Side-chain preferences of an antibody Fv against a Lactococcus phage envelope protein

A phenylalanine at the start of a helix, with leucines close by, gave this site on a Lactococcus phage envelope protein a distinctly hydrophobic patch. All structures and outcomes described here were computed, and none was measured in the laboratory.

The target sequence was: MKLLNNLKNAMSKSEKVRPKIGGFPYLAECLREEGFTKNTWYLPSGDSFYFTKEGSLVIPGKPLIEDITTYPPYSEEKLISALRTDQSGETTFLEFLMNTWKSGIVKYEVNFIERYIIYYGADGETYKETYPAVEIN

The starting Fv was: VH: EVKLVESGGGLVKPGGSLKLSCAASGFFFDYFDMSWVRQTPEKRLEWVATISKNGFGTYSLDSVKGRFTFFRDNARNTLYLQMSSLRSEDTAMYFCSRDDEVRGLQYWGQGTLVTVSS VL: DVLMTQTPLSLPVGLGDQASISCRSSQSLEYNGGINFLEWYLQKPGQSPKLLIYKASRRASGVPDRFSGSGSGTDFTLKISRVEAEDLGVYYCFQSYHDPYTFGGGTKLEIK

Folding the sequences together gives this model.
């Protein structure tokens, strides 16, 4: 239960302190302060994992689509467009997840210690970005 | 079709308790924050709370903290508001709304009436 | 709390007329990059509020183009270019930038 309480504390604090646009670095810092080192999202299942040095939690998702026969082709250009659109406050979280999946992404991974995100395609393609440090009041 | 249906309102005396529900359908409930908004008899609208997608984060008016508990059951696509220590100023029509983040409160239910009167 | 002041409180109009409603906030609603967290809602008689405008000037899905929003910082305006009977009701502005989020007091659009 301590690990789940730490997740709840981080999420609750994040809701209070993050701006509506560009809020991800604030959520990430709240999670880091509670001892989380990494978060992973799988697409299109919507499952997410939160990791600490002592263990992990899974939050089961609901699939974004019901019928997968092929993966969308990997497109770094589409991915970057989806990222910039979301970072500018033009998409909801569901739209962001859907757009990244349509760009050929099957997983992304956030490192809270080094402040980067790596996006993975189905055939081993990768794209990495960093995000800024922020102060939490 | 997105549908939100509130229930559980009623007449209650000051100091009493009520539990409101909001049944959701027609969208991926787990992927949206949800908000409670109330409308007073004078027709003033007041945002009450927002509950995060996973139910772990809540954000609410200071005046309801300690009296109102906000939670959701994503397995049942249902949002809840447990009210206690009710006051006459809590008398309102209570709406749940799907919080579309930067696009505002896109969908609203019909509301459920809470009347706090001696 | 951010005070949201709407004027006028009541706006009688003829069908086909232009209508203009003002909302003033006690603090700036402008976020970095010129984005204003100001929304407009319409509540028709007997109905729940419905989103018309978000980010001060963006029409929500399904909202006719006769509705337009403008303004920045602390001063915002909603215009209806040609009022139709379905537009009658109470209009509320709403800010979602400062804690707590707050609504204006409403403007009733009604037949002359």
């Amino acid at each position: 239960m301590k690990l789940l309480n730490n997740l709840k504390n981080a999420m609750s604090k994040s809701e209070k302190v993050r701006p509506k646009i560009g809020g991800f670095p604030y959520l990430a810092e709240c999670l880091r302060e509670e001892g989380f080192t990494k978060n992973t999202w799988y697409l299109p299942s919507g499952d997410s994992f939160y990791f600490t040095k002592e263990g992990s939690l899974v939050i089961p998702g609901k699939p974004l689509i019901e019928d997968i026969t092929t993966y969308p082709p990997y497109s770094e250009e589409k991915l970057i467009s989806a990222l910039r659109t979301d970072q500018s406050g033009e998409t909801t979280f569901l739209e962001f997840l859907m757009n990244t999946w349509k760009s050929g992404i099957v997983k992304y991974e956030v490192n809270f210690i080094e402040r980067y995100i790596i996006y993975y395609g189905a055939d081993g393609e990768t794209y990495k970005e960093t995000y800024p440090a922020v102060e939490i009041n | 079709e997105v549908k939100l249906v509130e229930s559980g309102g009623g007449l209650v005396k000051p100091g009493g308790s009520l539990k409101l529900s909001c049944a959701a359908s027609g969208f991926f409930f787990d992927y949206f924050d949800m908000s409670w908004v109330r409308q007073t008899p004078e027709k003033r609208l007041e945002w009450v709370a927002t509950i995060s997608k996973n139910g772990f984060g809540t954000y609410s008016l200071d005046s309801v903290k300690g009296r109102f508990t906000f939670f959701r059951d994503n397995a049942r696509n249902t949002l809840y508001l447990q009210m206690s220590s009710l006051r006459s100023e809590d008398t309102a029509m209570y709406f749940c709304s799907r919080d579309d983040e930067v696009r505002g409160l896109q969908y609203w239910g019909q509301g459920t009436l809470v009347t706090v009167s001696s | 709390d951010v005070l949201m002041t709407q004027t006028p409180l009541s706006l009688p109009v003829g069908l086909g007329d232009q209508a203009s409603i003002s909302c003033r906030s006690s603090q700036s609603l402008e976020y970095n990059g010129g984005i204003n967290f100001l929304e407009w809602y319409l509540q028709k008689p007997g109905q729940s509020p419905k989103l018309l405008i978000y980010k001060a000037s963006r029409r929500a899905s399904g909202v006719p183009d006769r509705f337009s929003g403008s303004g920045s910082g602390t001063d915002f305006t909603l215009k209806i270019s040609r009022v139709e009977a379905e537009d009658l009701g109470v209009y509320y502005c709403f800010q979602s930038y400062h804690d707590p989020y707050t609504f204006g007091g409403g403007t009733k659009l009604e037949i002359k």

Numbering is sequential along each chain. Binder residues carry H: or L: for the heavy or light chain, and target residues have no prefix.

In the starting model, that phenylalanine, F93, lay against H:Y31 and H:K53. H:F56 rested on the target's N-terminal helix, CDR-H3 met the stretch from G89 to E95, and the light chain covered the P19–I21 loop. Each variant was built from, and compared with, the best design at that point, called the current lead.

H:D30E was tried, and predicted binding held steady. The aspartate had formed a salt bridge with K62. The longer glutamate still lay against that lysine but hydrogen-bonded to its backbone instead, while H:N77 lost its own hydrogen bond to K62. The exchange apparently evened out, and the starting design remained the current lead.

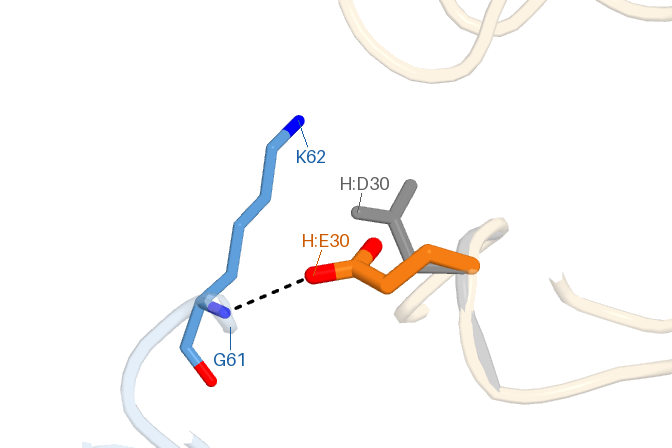
H:D30E beside G61 and K62, with the old side chain gray, the new one orange and target residues blue. Here and below, any dashes link polar atoms that lie close in one sampled model; only those that persist from model to model count as bonds in the text.

Computationally, the variant carrying H:N54Y+L:S96T bound less well than the current lead. In CDR-H2, the tyrosine packed against M11, which the asparagine had only grazed, and in CDR-L3 the threonine preserved the serine's hydrogen bond to K20. H:K53, however, now sat near the similarly charged R18. Repulsion may have offset the added packing, but neither edit could be blamed individually, and both were dropped.

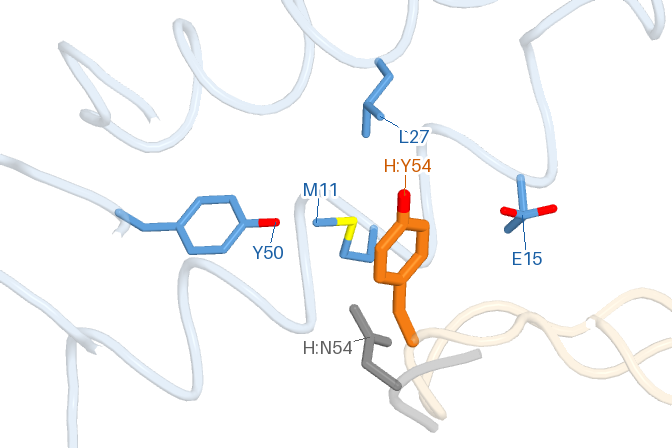
H:N54Y with M11, E15, L27 and Y50.

As a result of H:G57S, predicted affinity increased. This CDR-H2 glycine had made only glancing contact with M11, S12 and E15, whereas serine settled against S12. H:F56 lost touch with I59, but H:D33 was no longer close to E15. A small polar side chain plausibly suited this polar part of the helix, and separating the acids may also have helped. The variant became the current lead.

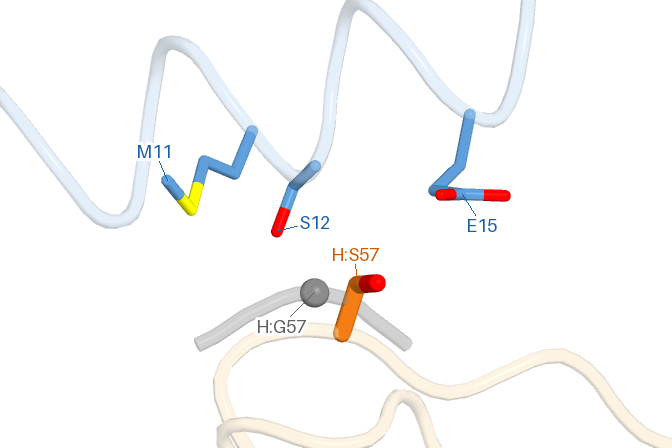
H:G57S with M11, S12 and E15.

With H:N54V in place, modelled binding was weaker than for the current lead. The asparagine's faint contact with M11 gave way to no consistent contact at all, and H:D33 again approached E15. The short, branched valine seemed to offer nothing to compensate for that unfavorable pairing, so it was discarded.

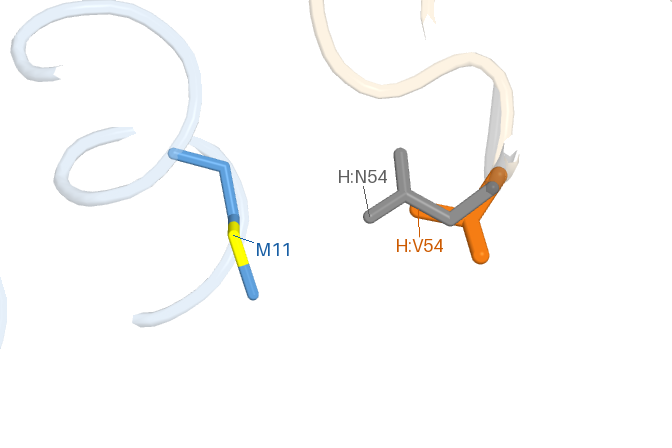
H:N54V near M11.

Following H:Y31Q+H:E101Y, the Fv was predicted to bind far more weakly. H:Y31, in CDR-H1, had hydrogen-bonded to the K62 backbone while packing against L64, F93, L94 and L97. H:E101, in CDR-H3, had rested on T92 and hydrogen-bonded to the F93 backbone. The variant could not be placed reliably on the target, so its contacts were unknown. Glutamine would be a poor substitute for a ring among hydrophobic residues, although the bulky new tyrosine might also have interfered. Neither edit was kept.

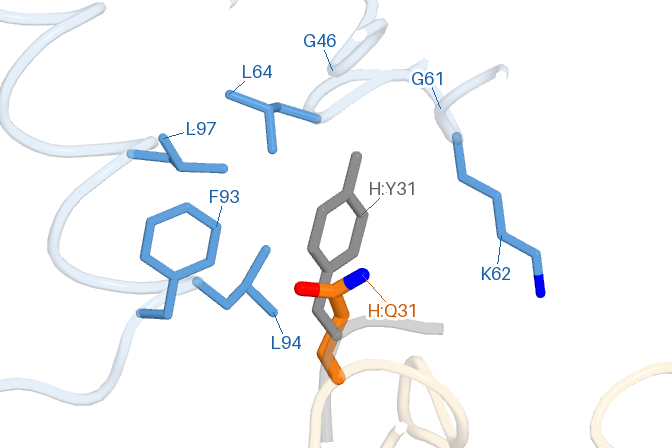
H:Y31Q with K62, L64, F93, L94 and L97.

When L:S96T was tried alone, computed binding stayed level. The binder's backbone hydrogen bond to K20 persisted, threonine added another to the same lysine, and H:F56 regained I59. These additions brought no evident benefit, and serine stayed. The result hinted that this edit had not caused the earlier pair's decline, though the background had since changed.

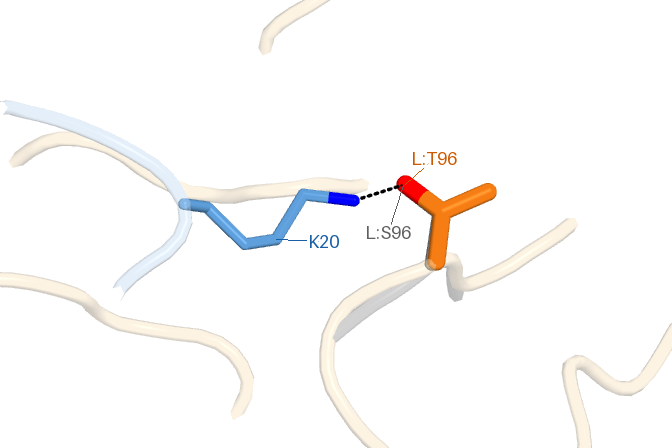
L:S96T beside K20.

In the calculations, H:F28L+H:N54Y compared favorably with the current lead. In CDR-H1, phenylalanine had touched both L64 and L94, and the smaller leucine retained L94. The new tyrosine reached the strand residue I59, a suitably nonpolar partner for its ring, and L:Y97 came to rest on K20. Since H:N54Y had also appeared in a weaker variant, its value may have depended on its surroundings, or the leucine may have supplied the gain. Both edits were carried forward.

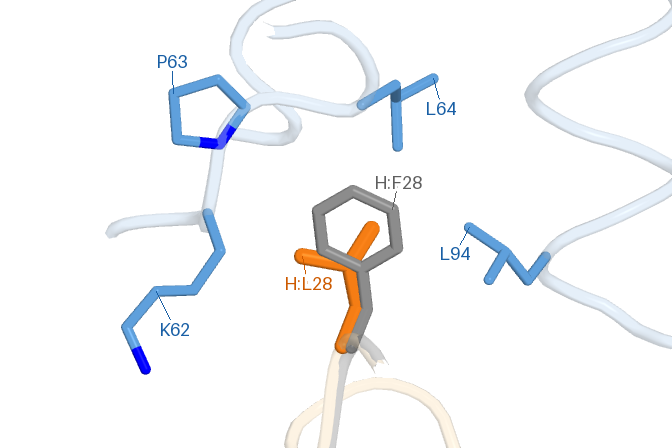
H:F28L with K62, P63, L64 and L94.

On this background, L:S96T left predicted affinity essentially unchanged. Serine and threonine each hydrogen-bonded to K20 through their own backbone, an interaction that would be largely indifferent to an extra methyl group. Serine was again retained.

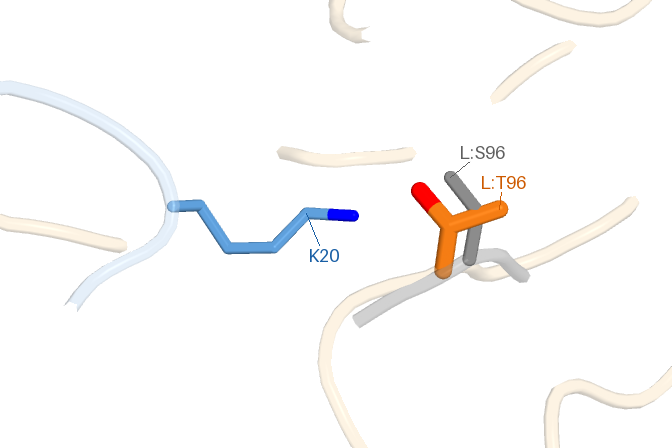
L:S96T and the target's K20.

With H:Y31I+H:F56E, modelled binding was far weaker than for the current lead. Isoleucine kept only L94 from the tyrosine's hydrophobic patch and lost the hydrogen bond to the K62 backbone. Glutamate touched only S12, whereas H:F56 had covered L4, L7, K8, M11 and I59. The rest of CDR-H2 also shifted, with H:Y54 leaving I59 for E15 and H:S57 leaving S12. A new hydrogen bond from H:S52 to E15 did not rescue the variant. Removing both rings probably left too much nonpolar surface uncovered, though their separate costs were unresolved, and the pair was rejected.

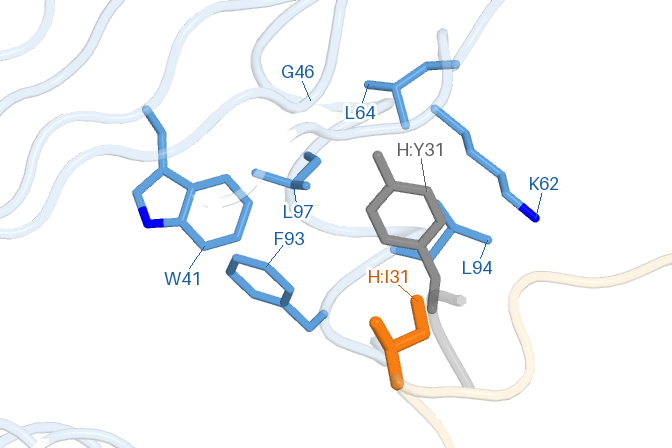
H:Y31I with K62, L64, F93, L94 and L97.

Following L:Y31I, the Fv was expected to bind about as strongly as before. This CDR-L1 tyrosine had packed against P19 and I21 and hydrogen-bonded to the I21 backbone, while isoleucine kept just the packing on I21. In CDR-H3, H:V102 gained T91 and T92 as H:E101 and H:R103 lost hydrogen bonds to the target backbone. Nonpolar contact with I21 may have been enough here, but the current lead did not change.

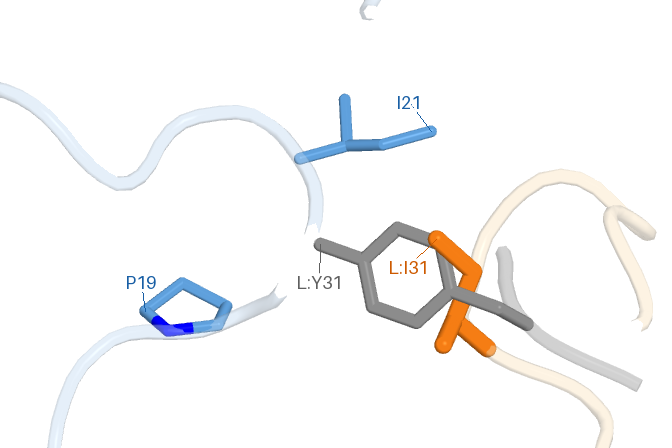
L:Y31I with P19 and I21.

H:D33G+H:K53M was tried, and predicted binding rose. Neither aspartate nor glycine at H:33 held a consistent target contact, and methionine packed on F93 as lysine had. H:S57 gained contact with E15, while H:F56 lost a backbone hydrogen bond to S12. These small shifts did not clearly explain the gain. One possibility was that methionine covered F93 without bringing a charge to its ring, and another was that glycine removed an acid previously seen near E15. The edits were adopted together, with neither singled out.

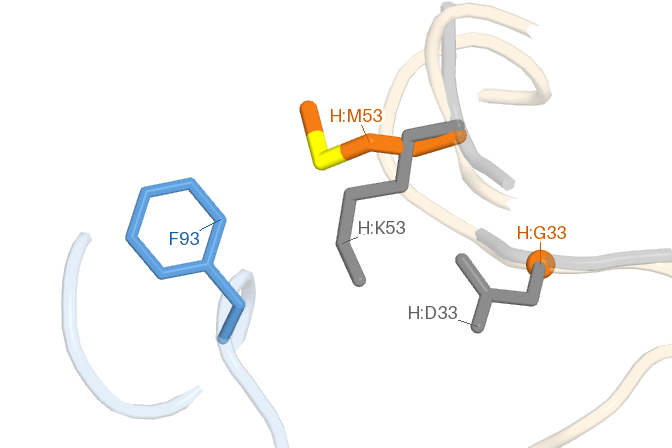
H:K53M and H:D33G, shown with F93.

Computationally, the variant carrying H:F56R+H:D100Y bound much less well than the current lead. Arginine retained M11 but gave up L4, L7 and K8. In CDR-H3, tyrosine packed on T92, which aspartate had only brushed, while neighboring H:E101 left T92 and the F93 backbone for a salt bridge with R18. H:Y54 also lost M11. Charged replacements of either sign at H:56 had now accompanied large declines, suggesting that the helix face preferred a hydrophobic ring, although each came with a second edit. The variant was set aside.

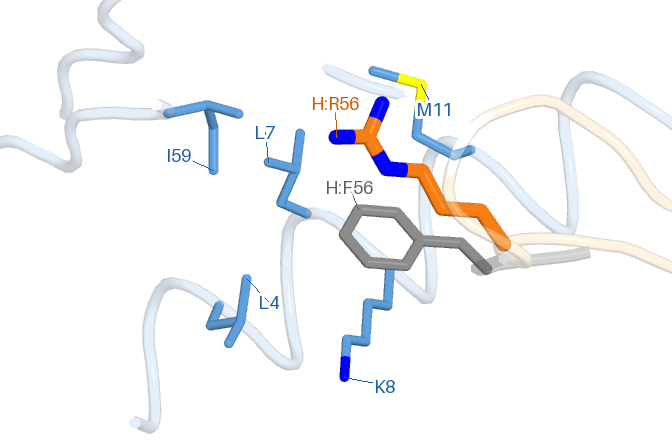
H:F56R with L4, L7, K8, M11 and I59.

After H:E101L+L:Y101F, predicted affinity held. Leucine made no lasting contact in place of the glutamate's interactions with T92 and F93. In CDR-L3, phenylalanine lacked the hydroxyl that had bonded to K20 and scarcely reached it. New packing of H:V102 on T91 and L:Y31 on K20 may have compensated. The tolerated loss of H:E101 pointed toward H:Y31Q, or the bulk of H:Y101, as the trouble in that earlier pair. The current lead was unchanged.

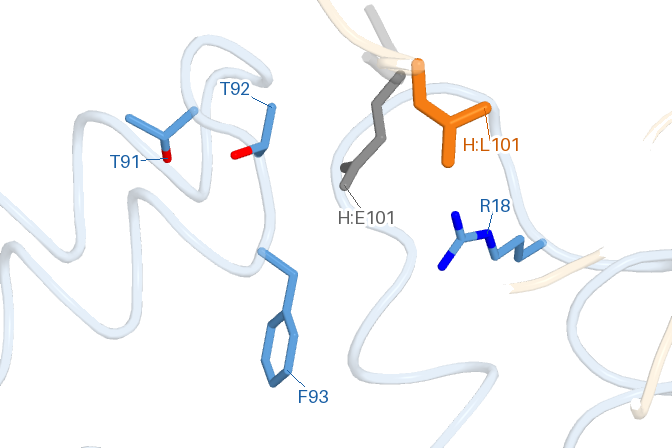
H:E101L with R18, T91, T92 and F93.

With H:D30L+H:Y54F in place, modelled binding was about the same as for the current lead. Leucine traded the K62 salt bridge for packing against G61 and K62. Phenylalanine kept I59 and exchanged M11 for W41, while H:F56 recovered I59. The salt bridge thus seemed dispensable, as with H:D30E, and so did the tyrosine hydroxyl, unless opposing effects cancelled. Neither edit was taken up.

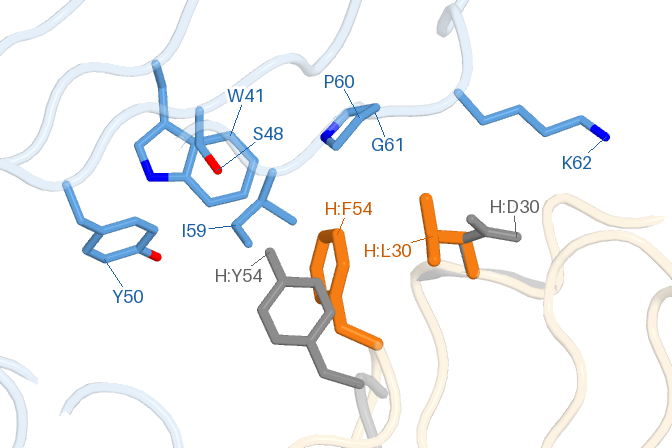
H:Y54F and H:D30L with W41, I59, G61 and K62.

The best design overall carried H:F28L+H:D33G+H:K53M+H:N54Y+H:G57S. It had a confidently modelled interface and was predicted to bind far better than the starting Fv.

Its sequence was: VH: EVKLVESGGGLVKPGGSLKLSCAASGFLFDYFGMSWVRQTPEKRLEWVATISMYGFSTYSLDSVKGRFTFFRDNARNTLYLQMSSLRSEDTAMYFCSRDDEVRGLQYWGQGTLVTVSS VL: DVLMTQTPLSLPVGLGDQASISCRSSQSLEYNGGINFLEWYLQKPGQSPKLLIYKASRRASGVPDRFSGSGSGTDFTLKISRVEAEDLGVYYCFQSYHDPYTFGGGTKLEIK

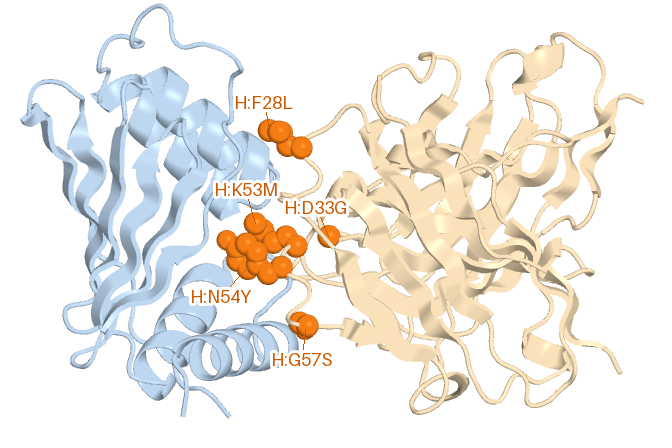
The final complex, with the target pale blue, the binder pale orange and side chains that differ from the start as orange spheres.

Taken together, the predictions favored aromatic cover for two surfaces: H:Y31 against L64, F93, L94 and L97, with its hydrogen bond to the K62 backbone, and H:F56 against L4, L7, K8 and M11. They also favored a small polar serine at H:57 beside S12. In combination, they preferred leucine at H:28 with an aromatic residue at H:54 near I59, and uncharged methionine at H:53 on F93 with glycine at H:33. Salt bridges from H:R103 to E95 and from L:K55 and L:R58 to E90 were present in the final model but were never tested, while H:30, H:101, L:31, L:96 and L:101 each tolerated some substitution. The changes to avoid, on these predictions, were valine at H:54, those that brought like charges together near E15 or R18, and above all the loss of the ring at H:31 or H:56, although that evidence came only from paired edits.